The target is RelE, the toxin of a bacterial toxin–antitoxin addiction module. The site is a stretch of beta strands and adjoining loops, where basic side chains lie beside a hydrophobic patch.

Target sequence: MKFIVEKLPAAAAEINALEQSQKELLNKEYETIEKQGLEYVRVRPLQKEIFEIKSNELRSLFKYKAGAIIVIGVVFVKKTQKTPKEKIKLAIKRLKEV

Starting design, a helical minibinder of 69 residues: LLATLKALKASGDKKALKKFLKKMWKVVLKRKGEDDDDEIDDVDKWFEEIGDDDDAIQTAYYPILDQLA

The target's basic residues here include Arg42, Arg44 and Lys54, and its patch includes Pro45, Phe51 and Tyr64. All structures and binding outcomes below are computed, and none is measured. Each round edits the current lead, the best design so far, beginning with the starting design.

Round 1 makes Ala69Gln at the binder's C-terminus, where alanine has no steady contact with the target. The thing to know about Ala69Gln is that it leaves the predicted interaction about the same. The glutamine only grazes target Glu39, probably too peripheral a contact to matter, and the edit is not kept.

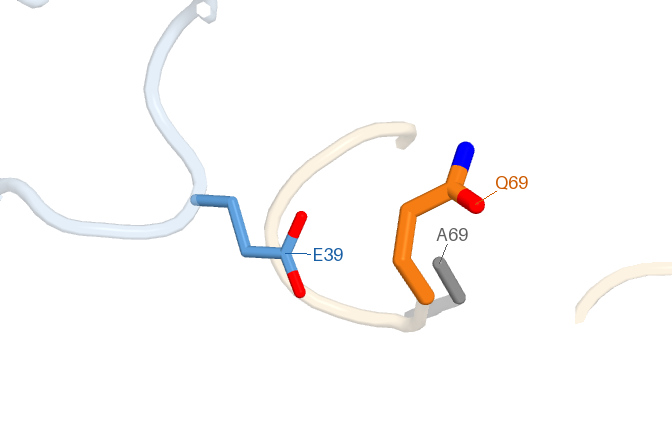
Ala69Gln near target Glu39, with the old side chain in gray, the new one in orange and target residues in blue. Dashes in these pictures mark polar contacts in a single prediction; the text goes by what most predictions agree on, which may be fewer bonds.

Round 2 makes Trp46Tyr in helix 3, where tryptophan lies against target Pro45, Gln47, Lys48, Glu49 and Phe51. In the presence of Trp46Tyr, modelled binding appears greatly diminished. The binder can no longer be placed reliably, which suggests that it depends on the broad indole ring.

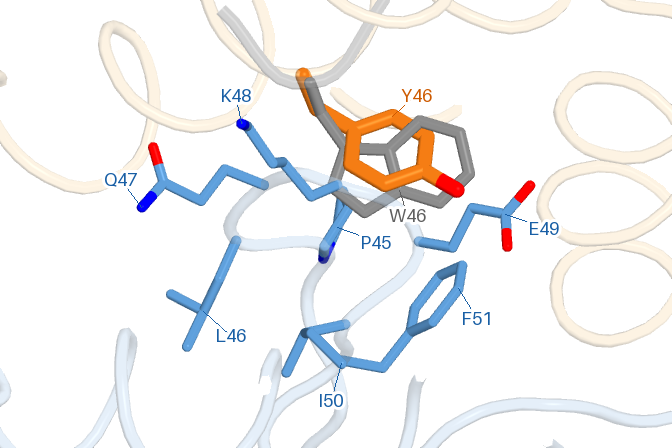
Trp46Tyr with target residues Pro45 through Phe51.

Round 3 makes Leu29Gly in helix 2, where leucine rests on target Arg44. Applied to this binder, the edit yields a much looser predicted binder, with no dependable bound arrangement. Glycine removes the side chain and favors helices poorly, so both packing and helix stability may suffer.

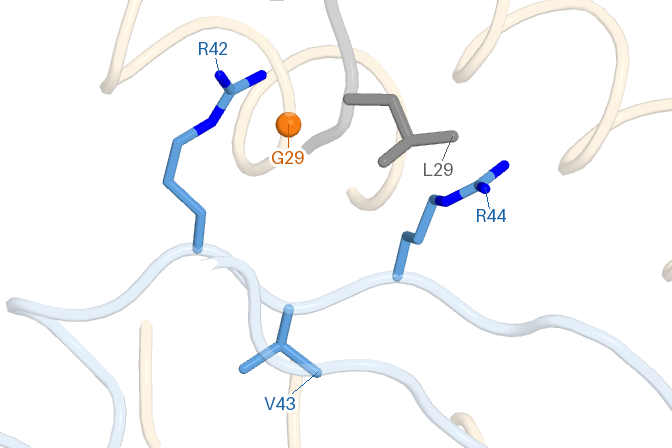
Leu29Gly with target Arg42, Val43 and Arg44.

For round 4, consider Glu34Ala, in a binder loop whose glutamate lies along target Arg42 and forms a salt bridge with it. Relative to the current lead, predicted affinity is sharply lowered. No clear binding mode emerges, plausibly because alanine has no charge to pair with the arginine.

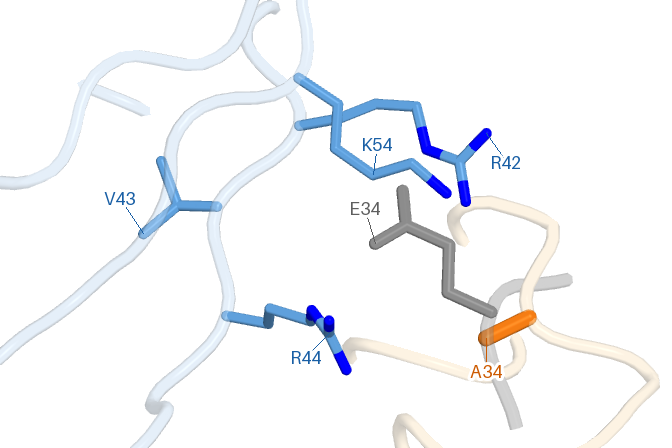
Glu34Ala with target Arg42, Arg44 and Lys54.

Round 5 makes Ala60Val in helix 4, where alanine just brushes target Phe51. The binder with Ala60Val is predicted to be a far weaker hit than the current lead. Its placement becomes uncertain; the larger, beta-branched valine may crowd a tight space or strain the helix.

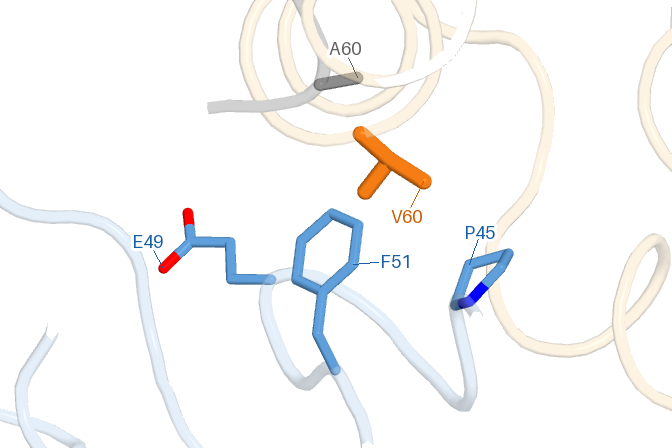
Ala60Val with target Pro45, Glu49 and Phe51.

Round 6 makes Tyr62Ile in helix 4, where the binder's tyrosine leans on target Tyr64. Tyr62Ile is a large loss for computed binding. There is no trustworthy complex to inspect, but isoleucine probably cannot reproduce the contact between two aromatic residues.

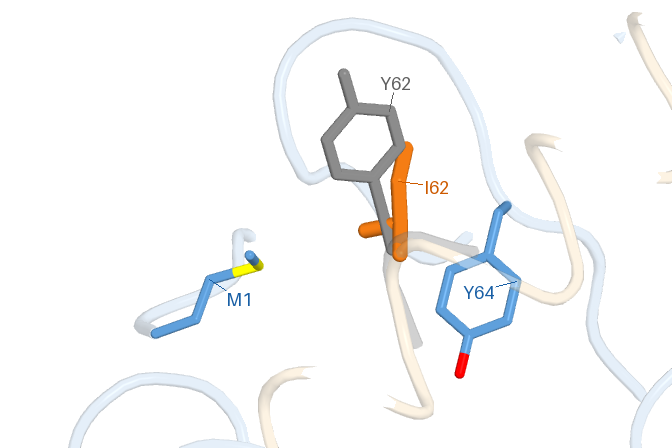
Tyr62Ile with target Met1 and Tyr64.

Round 7 makes Pro63Ile in helix 4, where proline touches target Phe51 and Tyr64. The thing to know about Pro63Ile is that it strengthens the predicted interaction. Isoleucine keeps Phe51 and reaches target Leu38 in place of Tyr64. Elsewhere, binder Trp46 gains a hydrogen bond to the backbone of target Lys48, and binder Glu39 switches a salt bridge from target Arg44 to Arg42. Isoleucine likely helps by adding hydrophobic surface and restoring the backbone NH that proline denies a helix. The edit is carried forward.

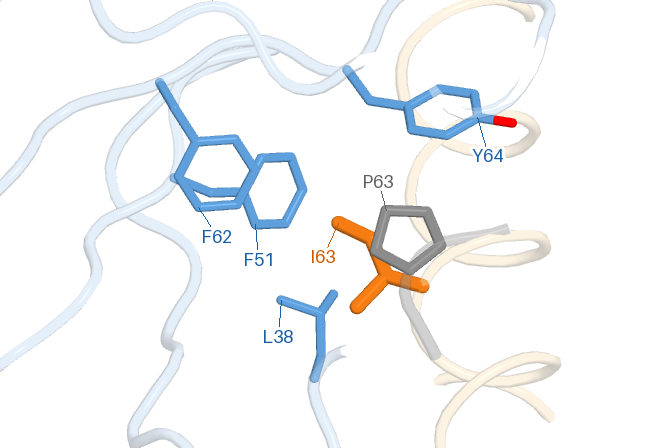
Pro63Ile with target Leu38, Phe51, Phe62 and Tyr64.

Round 8 tries Trp46Tyr on this new lead, whose tryptophan covers target Pro45, Gln47, Lys48 and Phe51 and hydrogen-bonds to the Lys48 backbone. In the presence of Trp46Tyr, modelled binding appears diminished. Tyrosine keeps the hydrogen bond and adds target Leu46 but loses Phe51. The smaller ring seems to fill this surface less well.

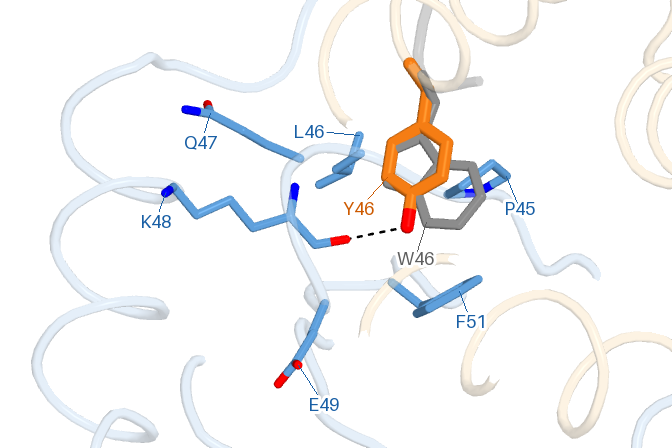
Trp46Tyr with target Pro45 through Glu49, and Phe51.

Round 9 makes Lys32Arg in helix 2, where lysine hydrogen-bonds to the backbone of target Leu38 and Val41. The edit yields a far looser binder in the prediction. Arginine bonds to the backbone of target Glu39 and Val41 instead, and binder Glu39 loses its salt bridge to target Arg42. Since charge is conserved, the likely issue is shape: a compact ammonium group may suit these carbonyls better than a flat guanidinium.

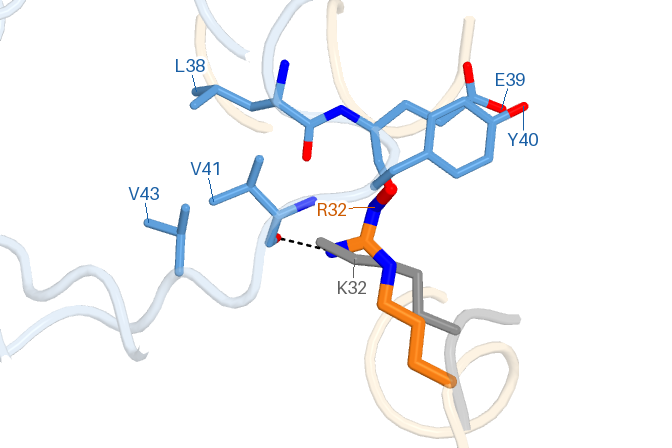
Lys32Arg with target Leu38, Glu39, Tyr40 and Val41.

For round 10, consider Trp46Gln, which replaces the indole spanning target Pro45, Gln47, Lys48 and Phe51. Relative to the current lead, expected affinity is lowered. Glutamine touches target Arg44 and Pro45, without the hydrogen bond to Lys48, and binder Asp42 loses its salt bridge to Arg44. A slim polar side chain probably buries too little surface here.

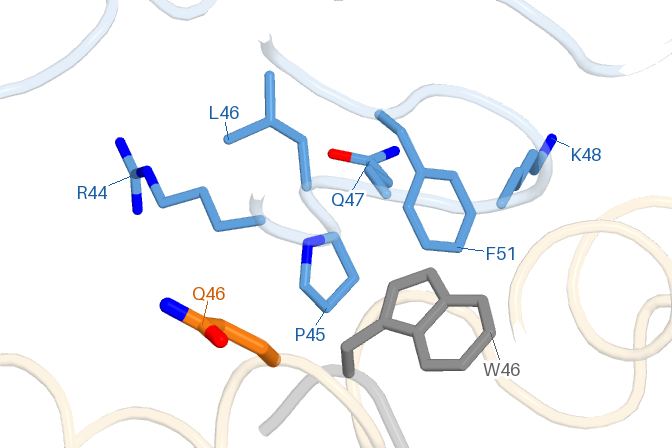
Trp46Gln with target Arg44 through Lys48, and Phe51.

Round 11 makes Glu49Ile in binder helix 3, where glutamate only skims target Leu46, Gln47 and Lys48. The binder with Glu49Ile is a much weaker predicted hit, with no settled position on the target. Such light contacts do not explain so large an effect, though losing a negative charge near target Lys48 may contribute.

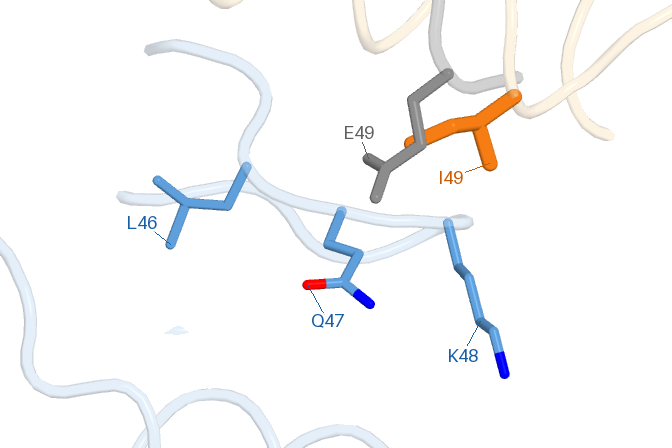
Binder Glu49Ile with target Leu46, Gln47 and Lys48.

Round 12 makes Trp46Thr, at the helix 3 position that contacts target Pro45, Gln47, Lys48 and Phe51. Trp46Thr is a heavy loss for predicted binding. The complex is no longer well defined, presumably because short, beta-branched threonine cannot span the surface that tryptophan covers.

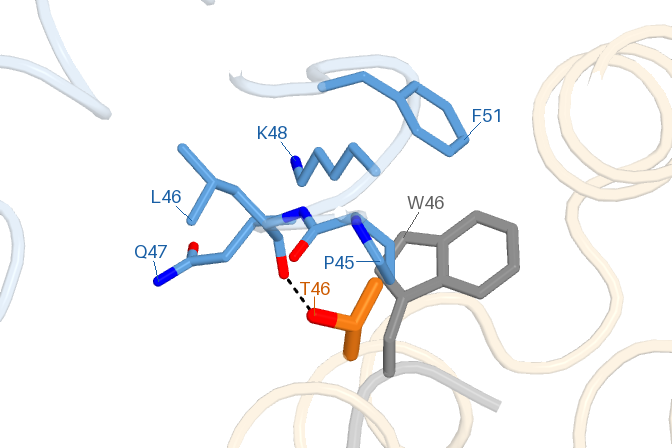
Trp46Thr with target Pro45 through Lys48, and Phe51.

Round 13 makes Thr59Ser in helix 4, where threonine sits against target Phe51 and Tyr64. The thing to know about Thr59Ser is that it greatly strengthens the modelled interaction. Serine touches the same aromatic residues, so the contacts alone do not explain the gain. Dropping a methyl group while keeping the hydroxyl may ease crowding or relax the helix. The edit joins Pro63Ile in the current lead.

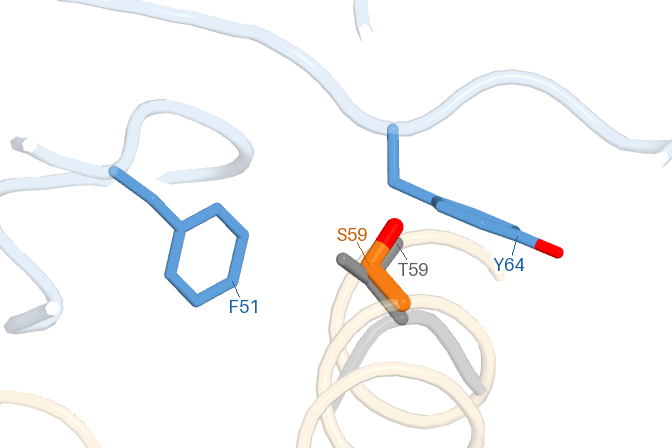
Thr59Ser with target Phe51 and Tyr64.

Round 14 makes Gln67Leu in helix 4, where glutamine lies against target Leu38. In the presence of Gln67Leu, computed binding appears severely diminished. Leucine still touches Leu38, and binder Lys32 even gains a hydrogen bond to the backbone of target Glu39, so the cause is unclear. A hydrophobic neighbor does not always call for a hydrophobic partner.

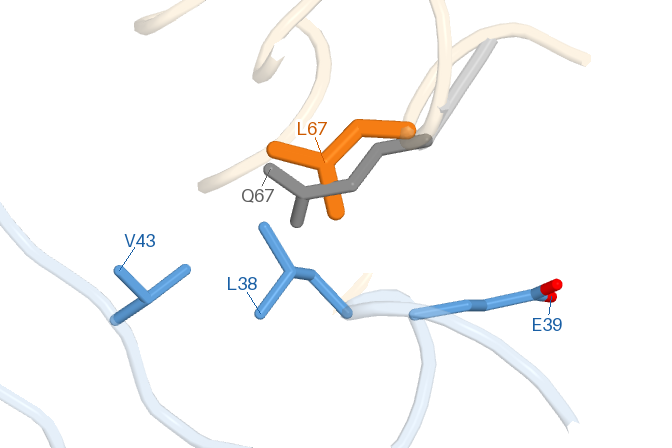
Gln67Leu with target Leu38, Glu39 and Val43.

Round 15 makes Glu34Asp, shortening the binder loop residue that pairs with target Arg42. Applied to the current lead, it yields a looser predicted binder. Aspartate bridges to both Arg42 and Lys54 of the target, but binder Glu39 loses its bridge to Arg42 and binder Val43 leaves target Pro45. The shorter reach may shift the binder at the expense of nearby contacts.

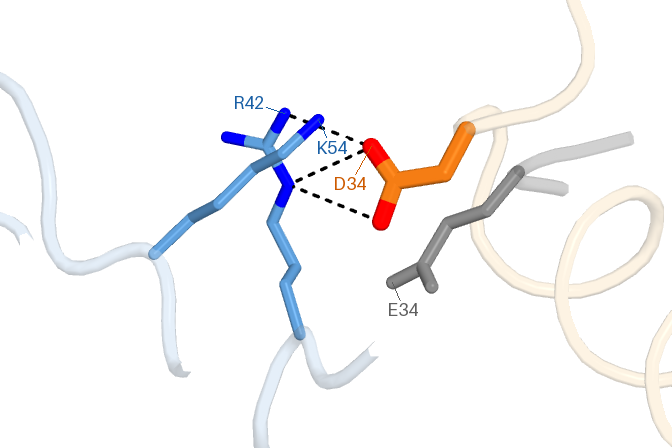
Glu34Asp with target Arg42 and Lys54.

For round 16, consider Ala69Gln again, with the terminal alanine still lacking a stable target partner. Relative to the current lead, predicted affinity is essentially neither raised nor lowered. Glutamine now makes glancing contact with target Lys2, apparently too little to count, and alanine stays.

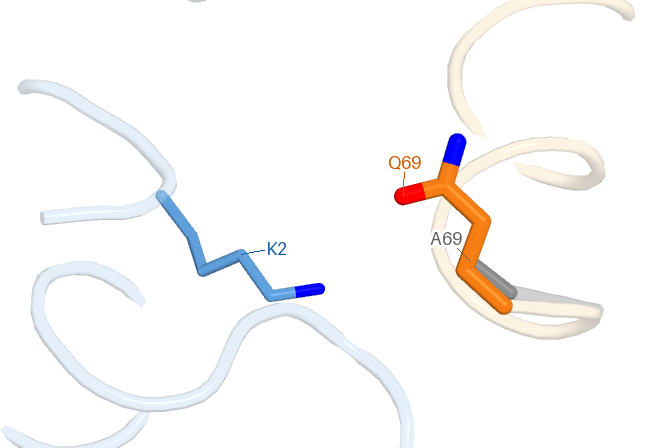
Ala69Gln with target Lys2.

Round 17 applies Trp46Tyr to the current lead, where tryptophan contacts target Pro45, Leu46, Gln47 and Phe51 and hydrogen-bonds to the Lys48 backbone. The binder with Trp46Tyr is modelled as a weaker hit. Tyrosine keeps those packing partners and adds target Glu49, but loses the hydrogen bond. Taken with round 8, this suggests that tyrosine can hold either Phe51 or the backbone bond, whereas tryptophan holds both.

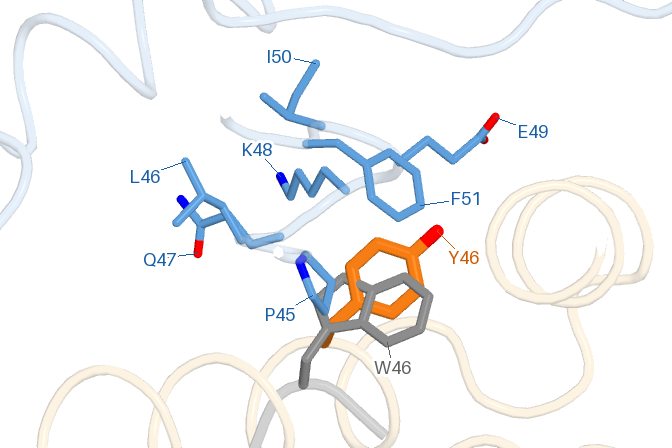
Trp46Tyr with the target segment from Pro45 to Phe51.

Round 18 makes Asp66Ser in helix 4. The aspartate forms a salt bridge with target Lys2, touches target Phe3 and Gly37, and hydrogen-bonds to the backbone of target Leu38. Asp66Ser is a large loss for predicted binding. Serine makes hydrogen bonds to the target backbone at Met1, Leu38 and, through its own backbone, Glu39, but the salt bridge is gone. Neutral hydrogen bonds apparently cannot replace the charge pair.

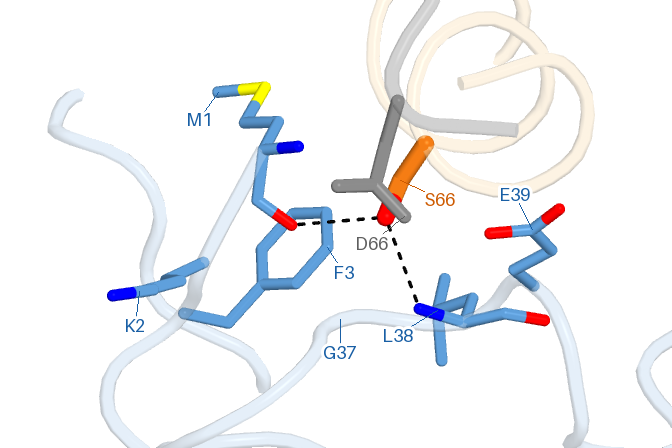
Asp66Ser with target Met1 through Phe3 and Gly37 through Glu39.

The best design overall is Thr59Ser/Pro63Ile, which is predicted to bind far better than the starting design.

Its sequence: LLATLKALKASGDKKALKKFLKKMWKVVLKRKGEDDDDEIDDVDKWFEEIGDDDDAIQSAYYIILDQLA

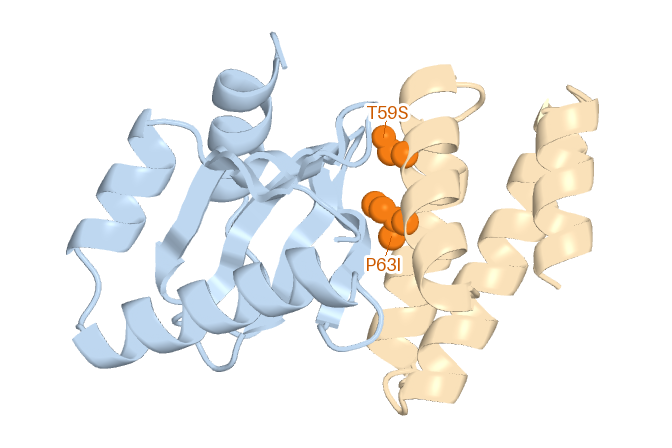
The whole final complex, with the target in pale blue, the binder in pale orange and the side chains changed by Thr59Ser/Pro63Ile as orange spheres.

The predictions favor a binder that covers the target's hydrophobic patch with closely fitted side chains. Binder position 46 does best with tryptophan, which reaches target Pro45, Phe51 and the Lys48 backbone together; binder Trp25 shares this patch, though it is never varied. Along helix 4, the preferences are a small serine at 59, alanine at 60, an aromatic tyrosine at 62 against target Tyr64, and isoleucine at 63 against target Leu38, Phe51 and Phe62.

Around that core, the predictions favor polar groups of a particular charge and length: binder Glu34 for target Arg42, binder Asp66 for target Lys2, and binder Lys32 for the target backbone at Leu38 and Val41. Binder Glu39 and Asp42, also unvaried, add salt bridges to the target's basic strand residues. The changes to avoid in the binder are shrinking position 46, enlarging 60, placing glycine at 29, neutralizing 34 or 66, and putting aliphatic side chains at 49, 62 or 67. Even swaps that preserve charge, at 32 and 34, cost predicted affinity, so shape needs as much attention as charge.